# Mutating a minibinder against a ketopantoate reductase domain protein

The target was a bacterial ketopantoate reductase C-terminal domain-containing protein.

Target sequence: MIHWGGRGAVVVGELDGAMTRRLEDLRLLLGAFEPNAKSTSNVHGYLWGKLAYAALLFASAVTDAPIADVLASEAHRPVLVALAREVTRVGEQAGITMEGFDGFDPAAFSPAAETAMANESLDDLVAFNRRSAKTHSGIWRDLAVRKRPTEVDAQLAPIVAEGVRQGVDTPLLAGLIRQIHEIEAGERPLQWRNLDELAASTEGEAS

Starting binder sequence: SEEEEELREILESFESMTREERKEALREFRKKLKDGPSARTLKSIADTLIRILSGDGDDSILVLYFNKNN

Computed backbone of the complex, before any changes:
Amino acid sequence: MIHWGGRGAVVVGELDGAMTRRLEDLRLLLGAFEPNAKSTSNVHGYLWGKLAYAALLFASAVTDAPIADVLASEAHRPVLVALAREVTRVGEQAGITMEGFDGFDPAAFSPAAETAMANESLDDLVAFNRRSAKTHSGIWRDLAVRKRPTEVDAQLAPIVAEGVRQGVDTPLLAGLIRQIHEIEAGERPLQWRNLDELAASTEGEAS
Amino acid sequence: SEEEEELREILESFESMTREERKEALREFRKKLKDGPSARTLKSIADTLIRILSGDGDDSILVLYFNKNN
């Protein structure tokens, strides 16, 4: 049995938040396939919550280390928290009420949240990932094993574009996307120093 | 089943696909399905998603698959 943290395996929603007959019909059909199918009036909130977590997964994938080891690294937590906060800041500025799933609550990474809340959330994610049979992300497998392009342009680049529209800077997301592209091209190795360089690049780009 | 796992993989990839890529993936999946009880449900899901994705304008449905450790 696949375990679900109270959100459901598949979430469906209309782009405008309407609760329509076609949406409920789809939910019912999906329920025969995935028992924890859910419809919502706030599907964008679930998308952005998922993207906040994805940013952390992409960051872990520029190293050769397991997800749990990256999220547990005290030296790298400041850049991981700041990265997730770029996503939440853009989402909040765009008027999105972000939703949690599987024990991940994007509110812990809100710009208004205390750093202690973000660190506690990372501790929970470390414990969760240490129990998982899979130690590395699908992103890491694309880079390290399959040697193929990741989904970085489809998942993270739209956040950077929305940041431009909202007047929110996302230098860490932009730097992460750049590192992923370099790894895809064979121009950058998987290494811990990638996270150090990411943190330093925003400090060296004062304009 | 292999068919269920294939649909799961397609749904997991939706966020990285354009609308047209989603429709094409579902059409190819639909073509492969044979008769049987589980195939009937999977056919209905694919047909419904293709119909929704074939609608005009910006009124499409988002489908989000949550499996953060797969």

Nothing here was measured experimentally; all structures and outcomes are computational predictions.

## 1. L42Y

Leu42, in the binder's third helix, lay against target Phe33. With tyrosine there, the variant ranked better and became the current lead. Tyr42 kept that contact, while binder Leu11 and Tyr65 joined it and Ile45 withdrew. A better enclosure of Phe33 may have outweighed a lost salt bridge between binder Arg8 and target Glu34.

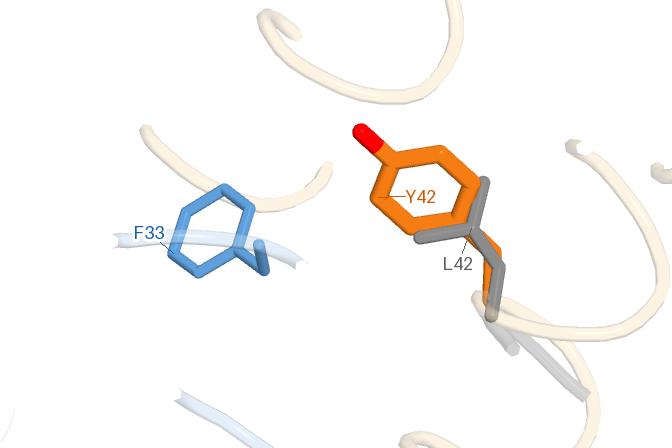
L42Y beside target Phe33, with the old side chain gray, the new one orange and the target blue. Only one of the repeated predictions is pictured each time, with dashes for its possible hydrogen bonds; the text counts only contacts that most of the models share.

## 2. F66Q

Phe66, on the binder's strand, nestled among target Trp4, Val11, Tyr46, Lys50 and Phe101. The variant ranked far worse. Gln66 retained a backbone hydrogen bond to target Ala9 but packed only against Phe101, suggesting that this pocket needed a large nonpolar side chain.

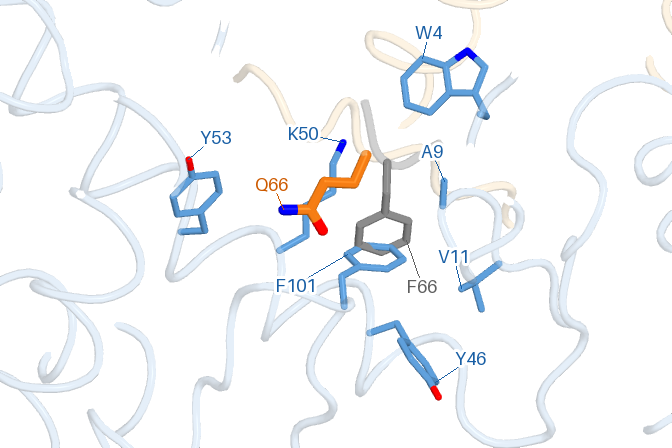
F66Q among target Trp4, Val11, Tyr46, Lys50 and Phe101.

## 3. L64I

Binder Leu64 paired its backbone with target Val11 and touched Val43, Tyr46 and Leu47. Isoleucine left the ranking essentially unchanged and was not kept. It made the same contacts, so either hydrophobic shape apparently fitted.

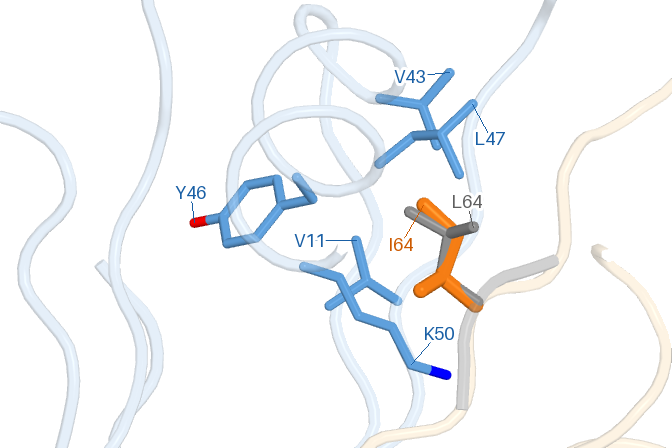
L64I with target Val11, Val43, Tyr46 and Leu47.

## 4. I52W/K68T

Ile52, in the binder's third helix, only grazed target Arg22 and Leu26; binder Lys68, in a loop, touched target Gly6 and Arg7. Together the mutations ranked far worse. Trp52 packed against both its neighbours and Thr68 added target Trp4, so the contacts did not explain the drop.

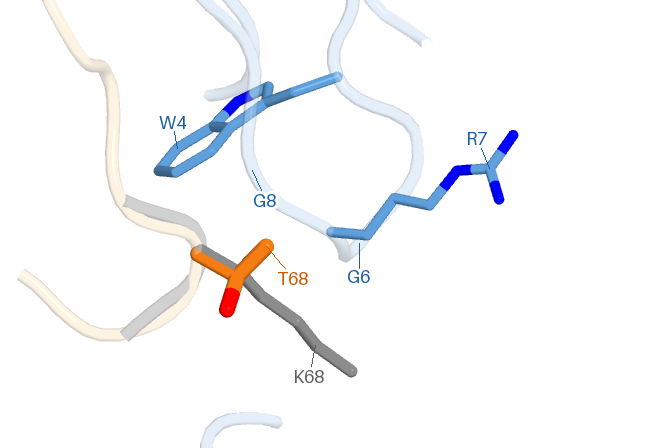
K68T near target Trp4, Gly6 and Arg7.

## 5. I61R

Ile61 began the binder's strand, resting against target Glu14, Arg22, Leu23 and Leu26. Arginine ranked far worse. In a shifted pose, it formed a salt bridge with target Asp16 but sat near the like-charged Arg22. Losing the hydrophobic packing probably cost more than the bridge returned.

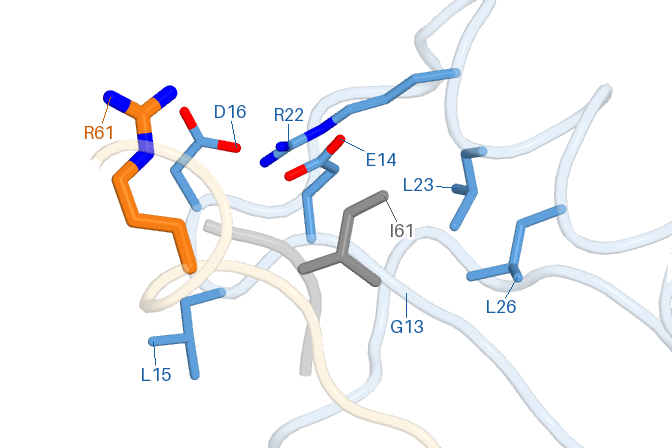
I61R with target Asp16, Arg22, Leu23 and Leu26.

## 6. L64T/F66K

Binder Leu64 and Phe66 together covered a target patch including Val43, Tyr46, Leu47 and Phe101. This variant ranked far worse than the current lead and could not be placed reliably. Stripping nonpolar surface from the strand was a likely cause, though the two effects could not be separated.

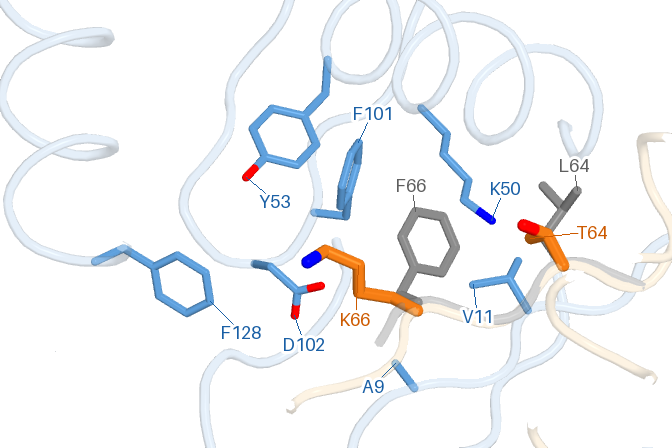
L64T/F66K with target Val11, Lys50, Tyr53 and Phe101.

## 7. Y65N

On the binder's strand, Tyr65 touched target Ala9, Phe33 and Glu34, hydrogen-bonding to Glu34 and, through its backbone, to Lys50. Asparagine ranked far worse. The predicted pose was uncertain, perhaps because a small amide could not replace the ring's packing.

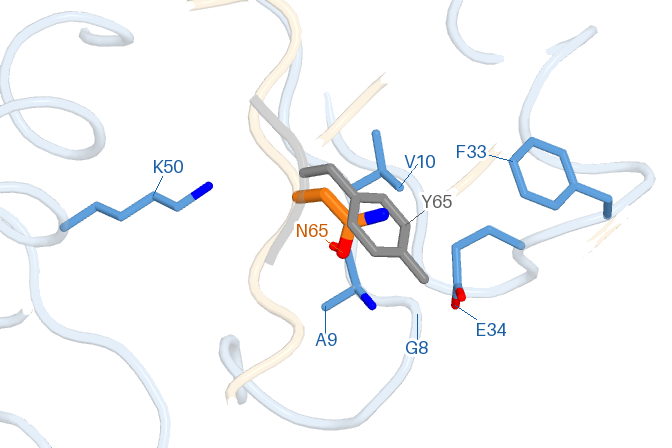
Y65N near target Ala9, Phe33, Glu34 and Lys50.

## 8. S60D

Binder Ser60, in the loop before the strand, shared a backbone hydrogen bond with target Leu15. The mutation ranked far worse. The binder adopted a different pose, with Asp60 against target Arg7 and Tyr53. Added negative charge near target Glu14 may have disfavored the original arrangement.

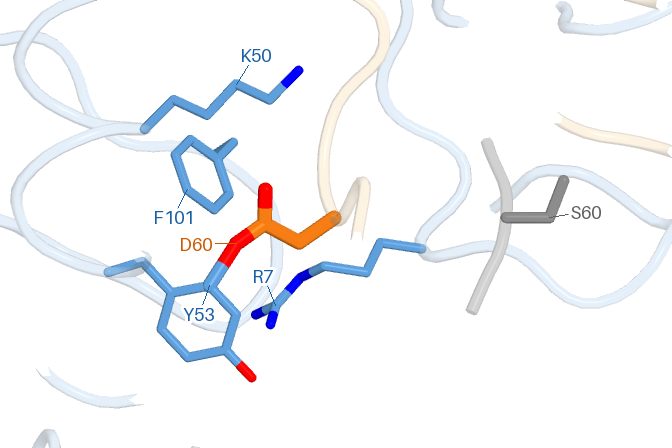
S60D with target Arg7 and Tyr53, the old binder overlaid on the new pose.

## 9. Y65F

This mutation removed the hydroxyl from binder Tyr65, which hydrogen-bonded to target Glu34 and touched Ala9 and Phe33. It ranked worse. Phe65 kept the backbone bond to target Lys50 but packed against Val10 instead, suggesting that the hydroxyl helped position the ring.

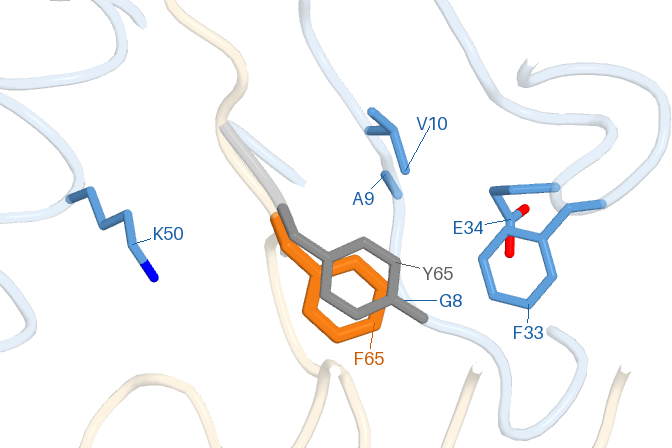
Y65F with target Val10, Phe33, Glu34 and Lys50.

## 10. L11E

Leu11, in the binder's first helix, leaned on target Phe33. With glutamate, the design ranked far worse. Glu11 still reached Phe33, but the pose shifted and its charge lay near target Glu34. Repulsion and reduced hydrophobic packing were both plausible causes.

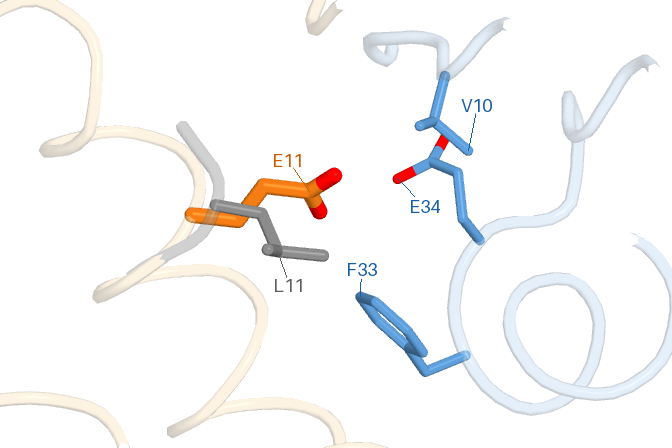
L11E with target Val10, Phe33 and Glu34, the old binder overlaid on the new pose.

## 11. Y65H

Histidine replaced binder Tyr65 at its contact with target Ala9, Phe33 and Glu34. The variant ranked worse. Like phenylalanine, histidine settled against target Val10 and lacked the Glu34 hydrogen bond. Both fared less badly than asparagine, so a ring seemed to supply part of tyrosine's contribution.

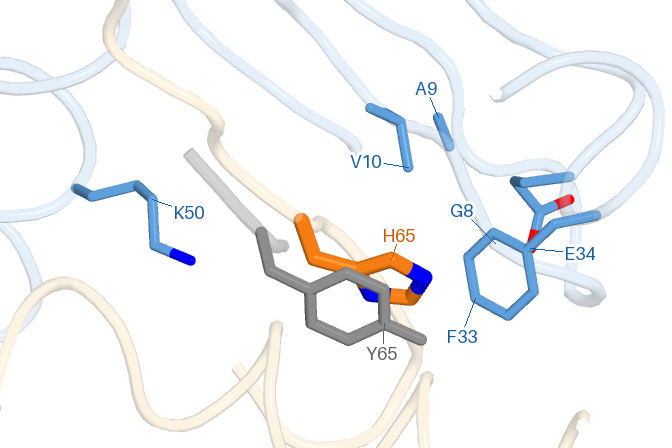
Y65H beside target Val10, Phe33 and Glu34.

## 12. L11A

Binder Leu11, a partner of target Phe33, was shortened to alanine. This ranked far worse, and no dependable pose emerged. Since alanine added no charge, the two mutations here together pointed to a need for hydrophobic bulk.

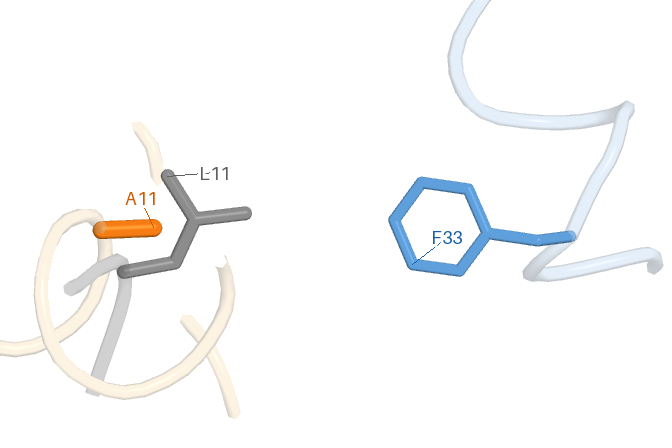
L11A beside target Phe33.

## 13. R8K/L49N

Arg8, in the binder's first helix, touched target Phe33, while Leu49, in its third, touched target Leu26. The pair ranked far worse, leaving the binder's placement uncertain. A polar asparagine facing leucine may have been unfavorable, but neither mutation was tested alone.

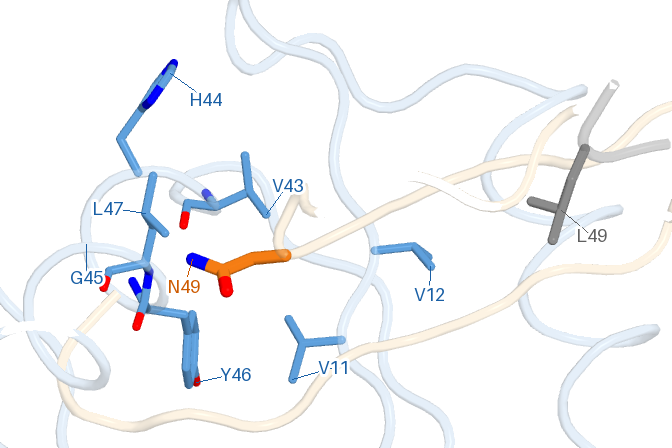
L49N overlaid on the earlier design's pose, with target Val11, Val43, Tyr46 and Leu47.

## 14. E15R/Y42L

Glu15, in the binder's first helix, formed a salt bridge with target Lys50, and binder Tyr42 touched target Phe33. The combination ranked far worse. Arg15 lost the bridge and touched target Leu47, while binder Leu11 and Tyr65 left Phe33. Reversing the earlier L42Y gain probably contributed, as might positive charge near Lys50.

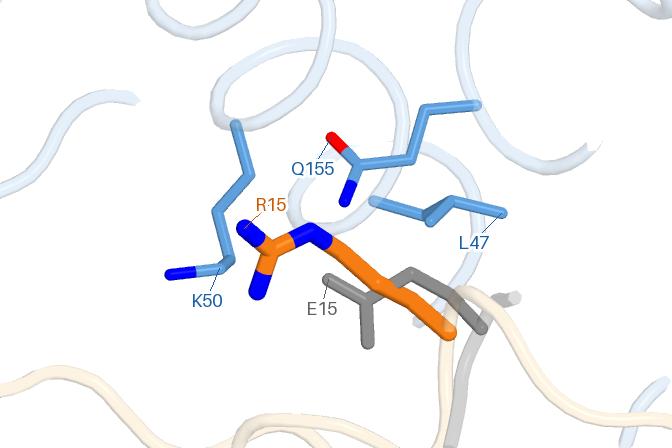
E15R with target Leu47, Lys50 and Gln155.

## 15. E15I/N69D

Binder Glu15 was paired with target Lys50, and Asn69, in the binder's tail, hydrogen-bonded to target Ser132. This variant ranked better and became the current lead. Asp69 kept its hydrogen bond, while Ile15 packed against target Leu47, Lys50, Leu51 and Gln155. Broader nonpolar contact may have more than replaced the salt bridge, although neither mutation could be credited alone.

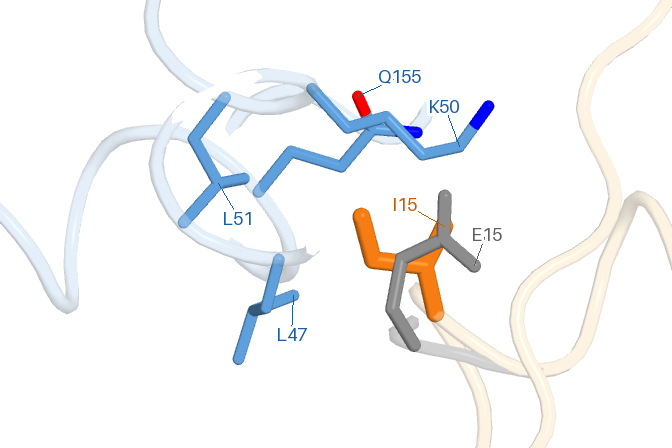
E15I among target Leu47, Lys50, Leu51 and Gln155.

## 16. L62A

On the binder's strand, Leu62 touched target Val43 and Leu47 and paired its backbone with Gly13. Alanine ranked about the same and was not adopted. It kept the Gly13 and Val43 contacts but lost Leu47, implying that leucine's bulk was dispensable here.

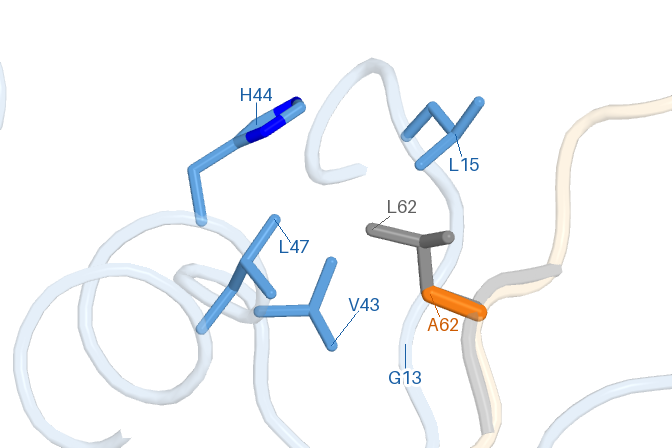
L62A with target Gly13, Val43 and Leu47.

## 17. L62E

Binder Leu62, still against target Val43 and Leu47, next became glutamate. The design ranked better and took over as the current lead. Glu62 made the same contacts as alanine had, and binder Ile61 gained one with target Gly13. These small changes did not clearly explain the improvement.

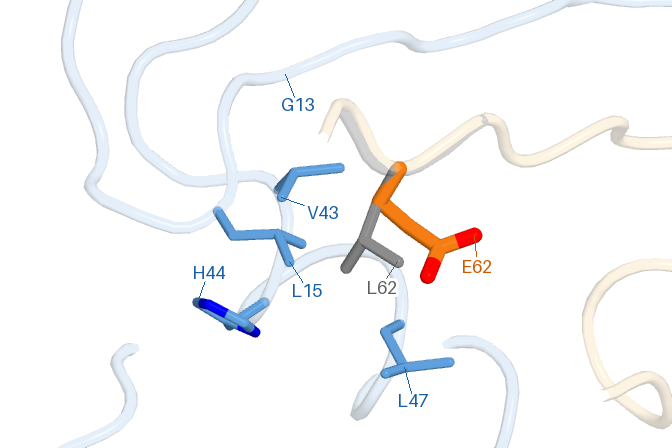
L62E near target Gly13, Val43, His44 and Leu47.

## 18. E4W/S16E

In the binder's first helix, Glu4 touched target Phe33, while Ser16 touched target Glu151 and hydrogen-bonded to Gln155. The variant ranked far worse. Trp4 lay against target Phe33 and Glu34, binder Leu7 and Leu11 lost Phe33, and Glu16 sat near the like-charged Glu151. Crowding, repulsion or both could have been responsible.

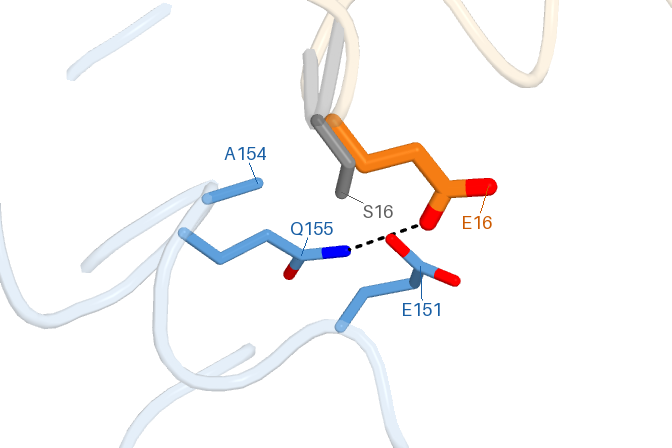
S16E with target Glu151, Ala154 and Gln155.

## The final design and what the predictions favor

The best design was variant 17, carrying E15I/L42Y/L62E/N69D. It ranked far better than the starting binder, and its interface was predicted with confidence.

Final binder sequence: SEEEEELREILESFISMTREERKEALREFRKKLKDGPSARTYKSIADTLIRILSGDGDDSIEVLYFNKDN

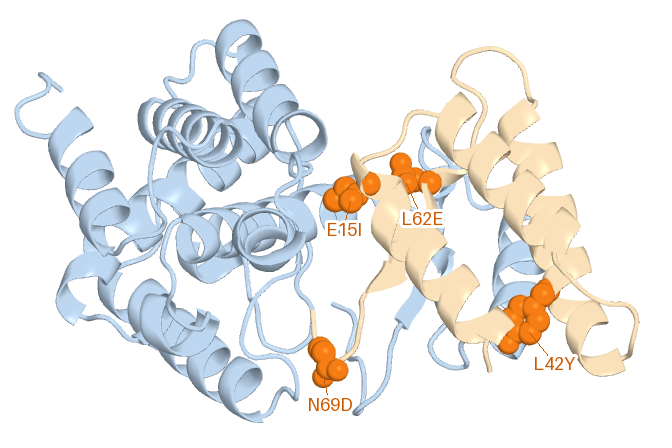
The final complex, with the target pale blue, the binder pale orange and the mutated side chains as orange spheres.

The predictions favor a binder strand whose backbone pairs with target Ala9, Val11 and Gly13. Along that strand, they favor hydrophobic Ile61, leucine or isoleucine at 64, tyrosine at 65 for its ring and hydroxyl, and Phe66 in the target's aromatic pocket. Binder position 62 did not need hydrophobic bulk, and glutamate ranked best of the residues tried.

On the binder's helices, they favor enclosing target Phe33 with Leu7, Leu11, Tyr42 and Ile45. Binder Ile15, facing target Leu47 and Leu51, was favored in combination with Asp69.

They argue against small or charged replacements for binder Leu11, polar replacements at 61 or 66, and aspartate at 60. More tentatively, they discourage tryptophan at binder positions 4 and 52, and new like charges beside target Arg22, Glu34, Lys50 or Glu151.